Q: What surface does the binder cover? The target is HesB, an Fe-S cluster assembly protein from Microbispora.

Target: MLTLTDRAVQAIRDLMVGEYLPKRAGLRISALPGEAAGLEFSLVSAPSPGDEVLDRSDVRVFLEPEAAGLLRDRTLDVHTGPGGRPTFQFTPES

Starting minibinder: SRAAFKQYAWLDPKGGDYLVVAVELKKGGKKDYLVFDSESDEVMEASAEDKKEIVKYFKELIKLRKKGASEEEIEKVKEKLRKAFRKAKSQ

The predicted pose of the binder on its target:
Amino acid sequence: MLTLTDRAVQAIRDLMVGEYLPKRAGLRISALPGEAAGLEFSLVSAPSPGDEVLDRSDVRVFLEPEAAGLLRDRTLDVHTGPGGRPTFQFTPES
Amino acid sequence: SRAAFKQYAWLDPKGGDYLVVAVELKKGGKKDYLVFDSESDEVMEASAEDKKEIVKYFKELIKLRKKGASEEEIEKVKEKLRKAFRKAKSQ
Repeated sequence: MLTLTDRAVQAIRDLMVGEYLPKRAGLRISALPGEAAGLEFSLVSAPSPGDEVLDRSDVRVFLEPEAAGLLRDRTLDVHTGPGGRPTFQFTPES
Repeated sequence: SRAAFKQYAWLDPKGGDYLVVAVELKKGGKKDYLVFDSESDEVMEASAEDKKEIVKYFKELIKLRKKGASEEEIEKVKEKLRKAFRKAKSQ
């Protein structure tokens, strides 16, 4: 199961507020077609059919099934990106 | 409909020396990568072309690890990746 740091939860919350998204919205993580271990992060207004839904406090993360397999036992964290926008990353397995 | 935020990343399945985070910014049809520098704990400030080279070798490293390449083959790609990092950081 994917674990979220407090920083990641806060960053998702801030994105949700800044984009005025509905309550069902969340951060979606999906596998990139044709890219080994490649992932796409996006804000979506609702989960897609078949997504695994992770609820953490007042934020949601949606995992495409293929991405869920890649992210098993990993931790989602965040660092500050250009313009103060979050850059999501995963910590190494330990 | 989708929101404006997008990010791309590639995982190192073994938790290697580098974690590369790439973001495709579709502003004006341009792509720009965000590369995380684990030494400074910040996103690297470098040219798009230097960052693209880093992403290229990181993807190659992931492919080699996934297919169980030898330690020698992996080390060759790691050296190319280190060289690309040094070039990008010496801007």

A: Mostly strands, plus a neighboring loop and helix. The binder's first strand pairs backbone to backbone with target Ala37, Leu39 and Phe41, while its other strands reach target His79 to Phe90. All structures and binding outcomes here are computed, not measured.

Q: Tell me whether changing the binder by Phe5Tyr + Tyr8Phe + Ala9Phe improves or weakens predicted binding.

A: It weakens it, so the start remains the incumbent. Originally, Phe5 nestles among target Leu15, Leu27, Leu43 and Phe88, Tyr8 meets target Leu32 and Glu40, and Ala9 pairs with target Leu39. The variant has no reliable pose, leaving the cause unclear.

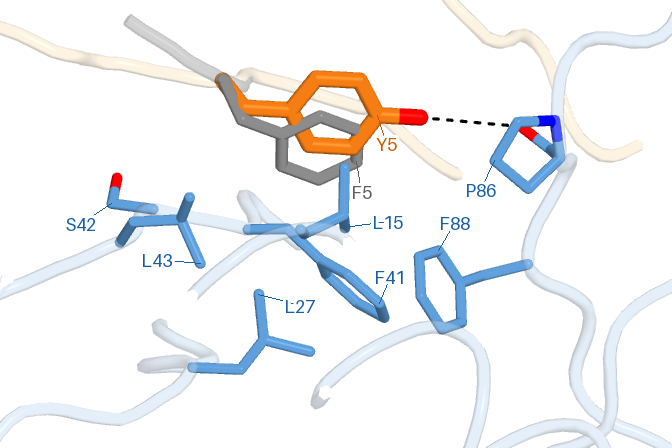
Phe5Tyr near target Leu15, Leu43 and Phe88, with the old side chain gray, the new orange and target residues blue. Throughout, dashed lines are the polar contacts of just the one model drawn; the description keeps to bonds found in a majority of the models.

Q: Is it correct that Ala4Asn + Glu24Phe is predicted to outperform the incumbent?

A: Yes, by far, and it becomes the incumbent. Asn4 turns a grazing contact with target Glu19 into a backbone hydrogen bond. On the second strand, Glu24 has no steady partner, whereas Phe24 lies against target Arg85 and Pro86, plausibly because a flat ring suits both side chains. The pose also shifts, bringing binder Tyr18 onto target Gln89 and Phe90, so credit cannot be divided.

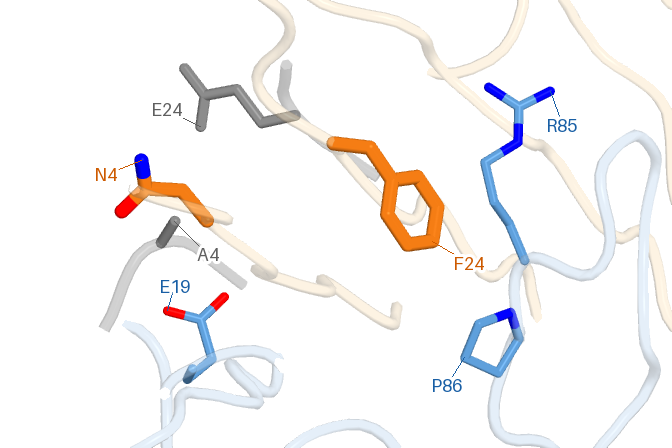
Ala4Asn and Glu24Phe with target Glu19, Arg85 and Pro86.

Q: Hypothetically, would Phe24Gln + Leu34Phe make binding worse or better?

A: Far worse, by prediction, with no dependable pose. Gln24 gives up the ring, and Phe34 adds bulk where third-strand Leu34 fits against target Pro82, Arg85 and Thr87. Either could be responsible.

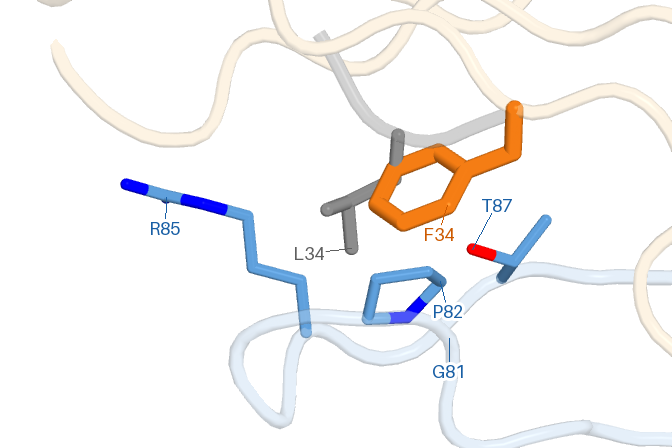
Leu34Phe beside target Pro82, Arg85 and Thr87.

Q: Does Asn4Leu + Phe5Gly + Tyr8Leu make the association less stable?

A: Yes, much less in the model, and the pose is unresolved. Glycine removes the ring that meets target Leu15, Leu43 and Phe88, and it favors strands poorly. That is a plausible cause, though Asn4 and the Tyr8 ring go too.

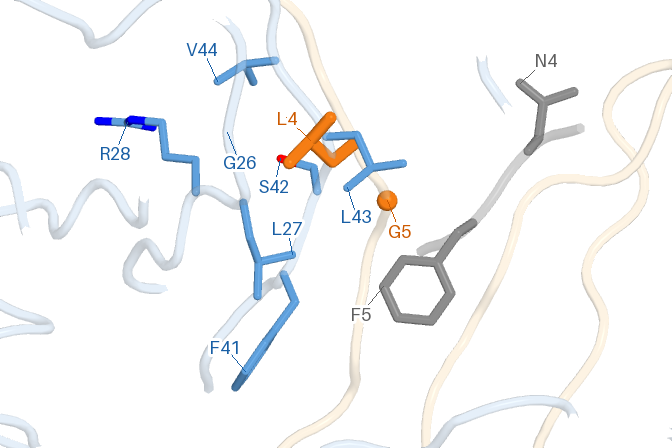
Phe5Gly and Asn4Leu laid onto the earlier pose, near target Leu27, Phe41 and Leu43.

Q: Could Phe5Tyr + Asp32Glu + Leu34Val boost binding?

A: No, predicted binding falls sharply. Tyr5 keeps its hydrophobic neighbors and adds a hydrogen bond to the backbone of target Pro86. Glu32 retains the salt bridge to target Arg85, but the shorter Val34 loses that arginine. The pose shifts, and binder Tyr18 loses target Gln89. An extra hydrogen bond evidently guarantees nothing.

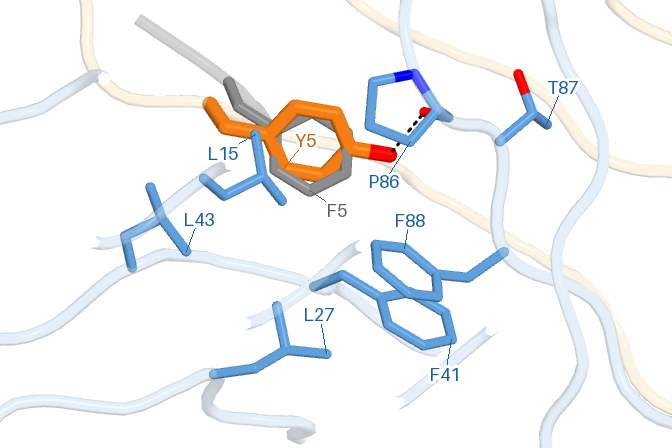
Phe5Tyr among target Leu15, Leu43, Pro86 and Phe88.

Q: Would Phe5Ala + Phe24Val bind better or worse than the incumbent?

A: Far worse, the prediction says, with no trustworthy pose. Both rings give way to small side chains, which probably cannot cover target Leu15, Leu43 and Phe88 at one site, or Arg85 and Pro86 at the other.

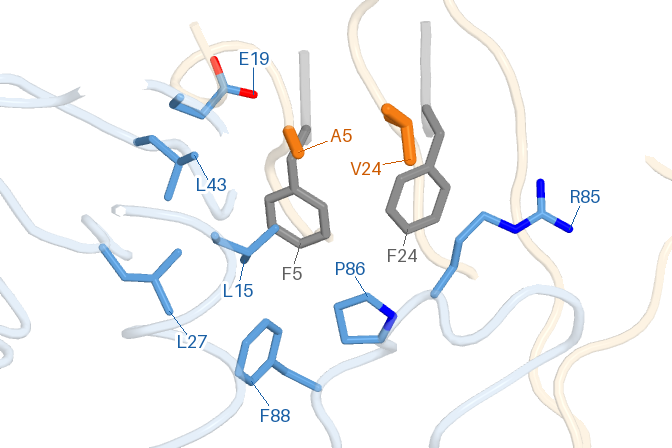
Phe5Ala and Phe24Val laid onto the earlier pose, near target Leu15, Phe88, Arg85 and Pro86.

Q: Tell me how Leu11Ile + Ala22Ile + Phe24Asp compares with the incumbent.

A: Its computed binding is worse. Ile11 adds contact with target Leu39 and Phe90, and Ile22 settles against target Thr87. But Asp24 only grazes target Arg85, which also loses binder Asp32 and Leu34. This suggests that an opposite charge is no substitute for the ring.

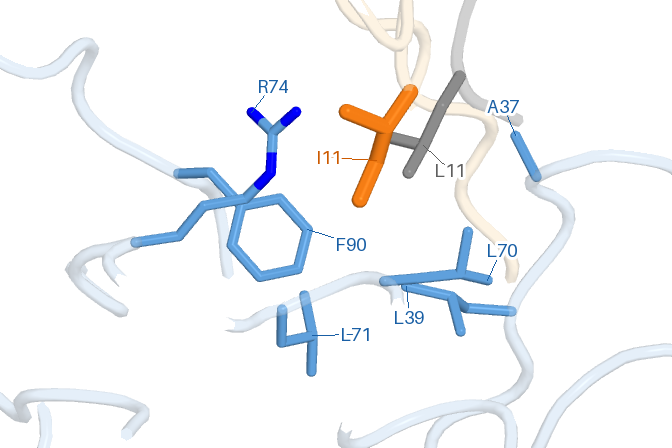
Leu11Ile near target Ala37, Leu39 and Phe90.

Q: Is it correct that Phe5Ser + Ala9Ile + Ala22Leu outperforms the incumbent?

A: No, it is predicted to fall far short, without a credible pose. Serine puts a small polar group in Phe5's hydrophobic site. Ile9 and Leu22 add bulk near target Leu39 and Thr87 respectively, so crowding is also possible.

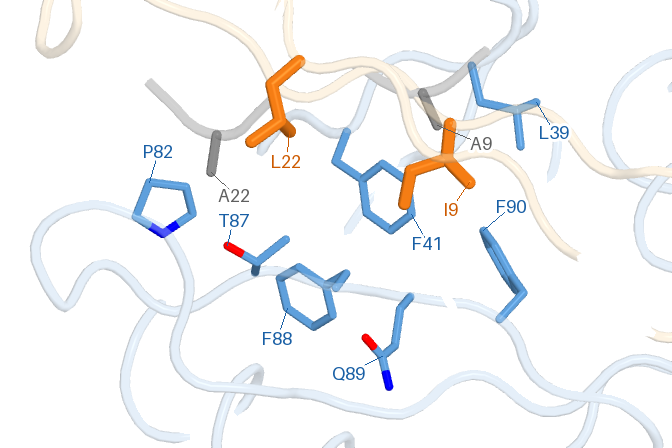
Ala9Ile and Ala22Leu near target Leu39, Thr87 and Phe88.

Q: Hypothetically, would Asn4Ala + Tyr8Ile + Phe24Tyr help or hurt?

A: It hurts modelled binding. Ala4 loses the hydrogen bond to target Glu19, and Ile8 keeps target Leu32 but loses Glu40. Tyr24 stays against target Arg85 and hydrogen-bonds to the Pro86 backbone instead of resting on that residue. No single change can be blamed.

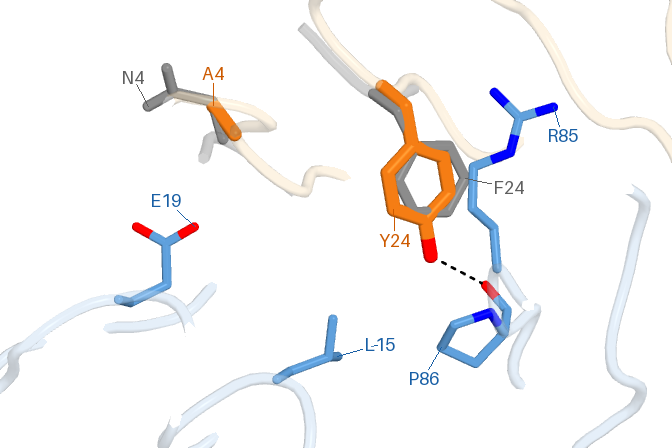
Phe24Tyr and Asn4Ala with target Glu19, Arg85 and Pro86.

Q: Does Arg2His + Leu11Ala + Ser47Thr make the association less stable?

A: No, it is predicted to be more stable, and this becomes the incumbent. In the opening loop, His2 reaches target Leu21 and Leu43, where Arg2 has no steady contact. Ala11 keeps the backbone bond to target Ala37, which needs no large side chain. Thr47, like Ser47, has no lasting partner. Binder Asp41 also gains a hydrogen bond to target His79. Which change matters most is unresolved.

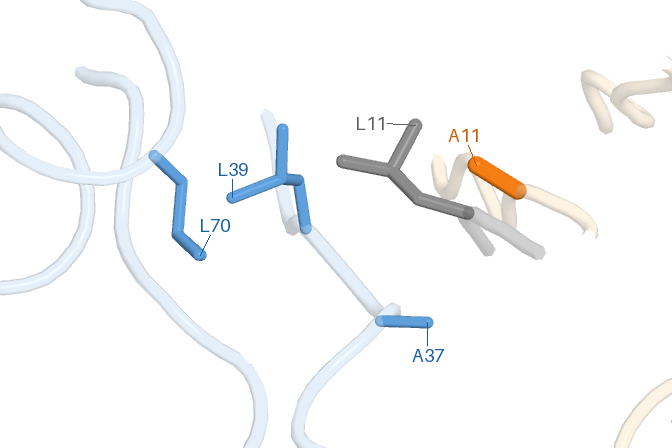
Leu11Ala beside target Ala37, Leu39 and Leu70.

Q: Could Asn4Leu + Phe36Ile boost binding?

A: No, expected binding drops steeply, and no clear pose emerges. Asn4 now only brushes target Glu19, whereas third-strand Phe36 spans target His79 and Gln89. The shorter, branched isoleucine may fail to bridge them, though Leu4 could contribute.

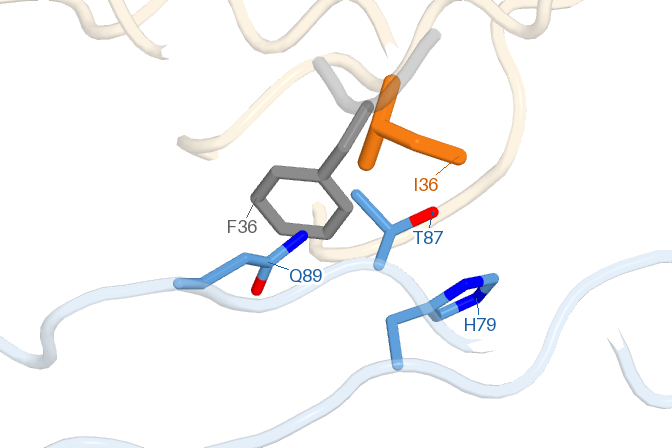
Phe36Ile near target His79, Thr87 and Gln89.

Q: Would Leu34Val + Glu45Asn bind better or worse?

A: Far worse, as modelled. Val34 keeps target Arg85 and Thr87 but loses Pro82, and neutral Asn45 forfeits the fourth strand's salt bridge to target Arg85. Binder Tyr8 and Trp10 also lose target Leu32. Both Val34 variants fare badly, hinting that leucine's reach matters.

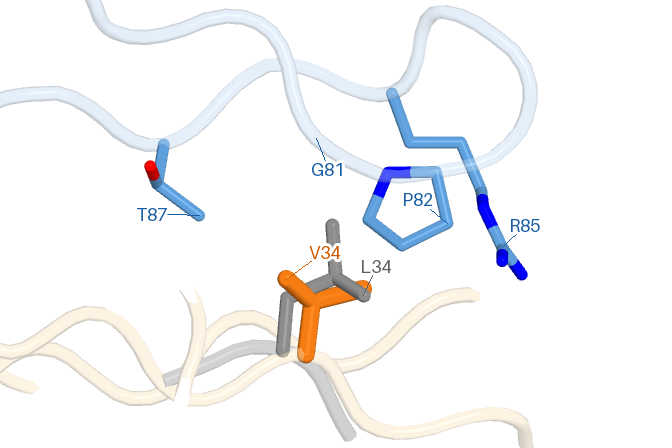
Leu34Val beside target Pro82, Arg85 and Thr87.

Q: Tell me whether His2Arg + Tyr8Leu leaves binding better or worse.

A: Much worse in the prediction, with the pose uncertain. The variant gives up the histidine touching target Leu21 and Leu43, and the ring lying across target Leu32 and Glu40. Leucine may cover that partly polar patch less well.

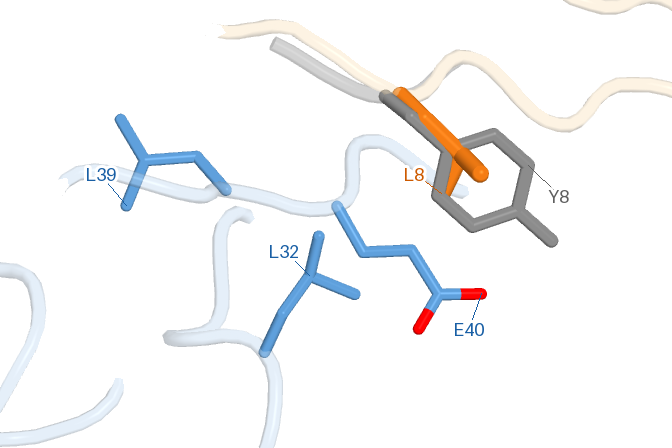
Tyr8Leu near target Leu32, Leu39 and Glu40.

Q: Is it correct that Phe5His + Gln7Ser outperforms the incumbent?

A: No, its predicted binding is far poorer, with no settled pose. Histidine brings polarity to Phe5's hydrophobic site. Gln7 touches target Phe41 and Phe88 and hydrogen-bonds to the latter's backbone, a span probably beyond serine.

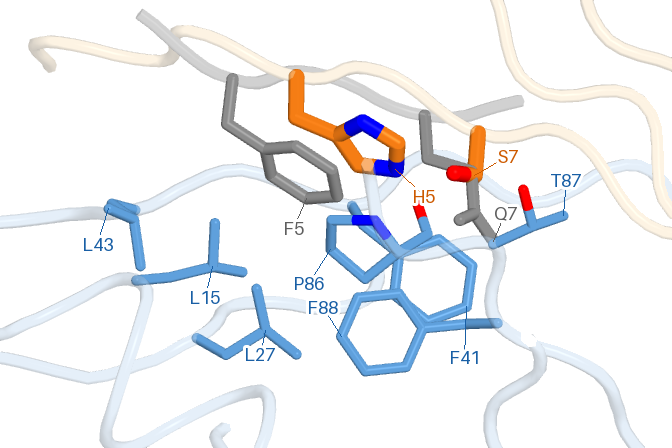
Phe5His and Gln7Ser near target Leu15, Phe41 and Phe88.

Q: Hypothetically, would Asn4Leu + Ala11Leu make binding worse or better?

A: Worse, by computation. Leu4 gains target Leu15, and Leu11 adds target Leu39, Leu70 and Phe90, while binder Asp41 loses some contact with target His79. These mostly added contacts do not explain the decline.

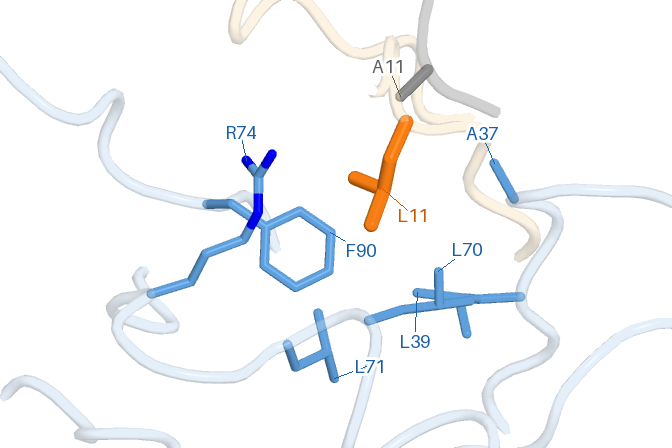
Ala11Leu near target Leu39, Leu70 and Phe90.

Q: Does His2Arg + Phe36Arg make the association less stable?

A: No, predicted stability is about the same, and the incumbent stays. Arg2 loses target Leu21 and Leu43, while Arg36 hydrogen-bonds to target His79 and Gln89, polar partners suited to its long side chain. Gains and losses may cancel. Tolerance of Arg2 here casts suspicion on Tyr8Leu in their joint trial.

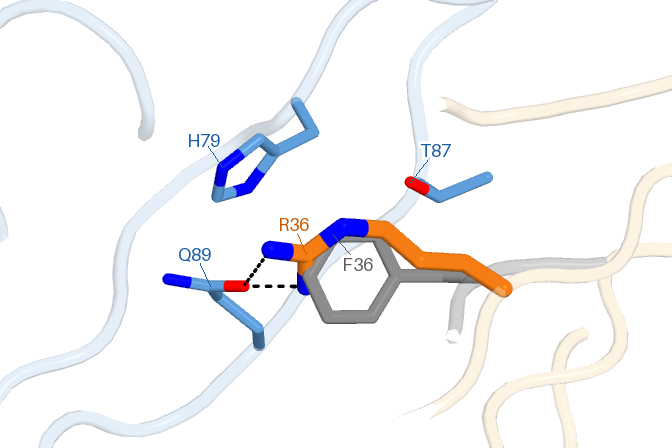
Phe36Arg with target His79, Thr87 and Gln89.

Q: Could Tyr18Pro + Phe24Trp + Asp41Phe boost binding?

A: No, it is expected to reduce binding greatly, and the pose is doubtful. Proline can disrupt the strand where Tyr18 meets target Gln89. Tryptophan may crowd target Arg85 and Pro86, and the new phenylalanine cannot reproduce Asp41's hydrogen bond to target His79.

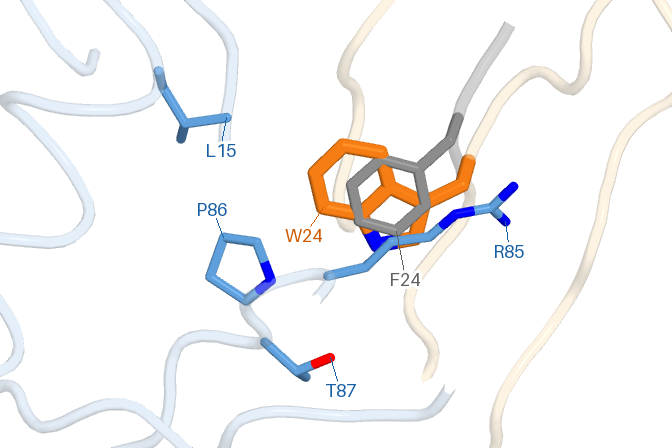
Phe24Trp near target Arg85, Pro86 and Thr87.

Q: Would Ser1Val + Gln7Lys + Val43Thr bind better or worse?

A: Far worse, according to the model, with no convincing pose. Ser1 only skims target Leu43. Lysine swaps Gln7's amide for a charge beside target Phe41 and Phe88, a likely penalty, and threonine adds polarity where Val43 meets target His79 and Gly81.

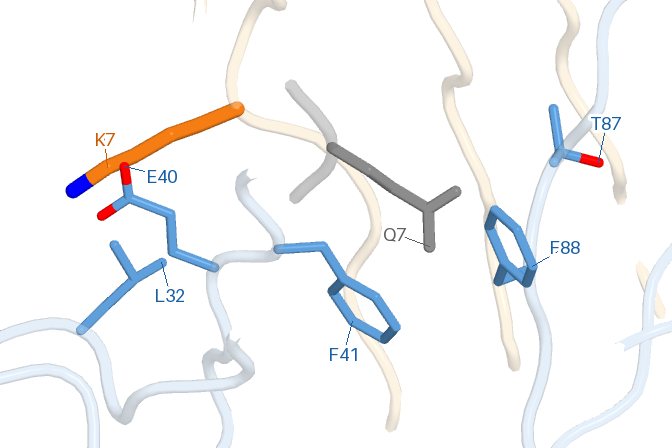
Gln7Lys laid onto the earlier pose, near target Phe41, Thr87 and Phe88.

Q: Which design is best overall?

A: The one carrying Arg2His + Ala4Asn + Leu11Ala + Glu24Phe + Ser47Thr. It is predicted to bind far better than the start, with a confidently modelled interface.

Final design: SHANFKQYAWADPKGGDYLVVAVFLKKGGKKDYLVFDSESDEVMEATAEDKKEIVKYFKELIKLRKKGASEEEIEKVKEKLRKAFRKAKSQ

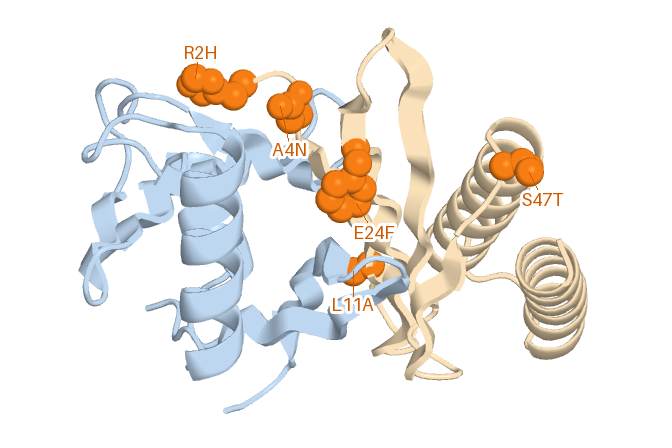
The final complex, with the target pale blue, the binder pale orange and side chains differing from the start as orange spheres.

Q: What does this target want from a binder?

A: Every trial combines changes, so individual preferences are inferences. The predictions favor a first strand pairing through binder positions 7, 9 and 11, with small side chains sufficient at the latter two. That strand presents Phe5 to target Leu15, Leu43 and Phe88, the Gln7 amide to the backbone of target Phe88, and the Tyr8 ring to target Leu32 and Glu40.

Around target Arg85, they favor binder Phe24 and Leu34 for close contact, with acidic side chains at binder positions 32 and 45. Target His79 and Gln89 accept phenylalanine or, apparently, arginine at binder position 36, and binder Asp41 offers that histidine a hydrogen bond.

They disfavor small or polar replacements for binder Phe5, replacing Gln7, Tyr8 or Phe24, shortening Leu34, and adding hydrophobic bulk merely to make more contacts.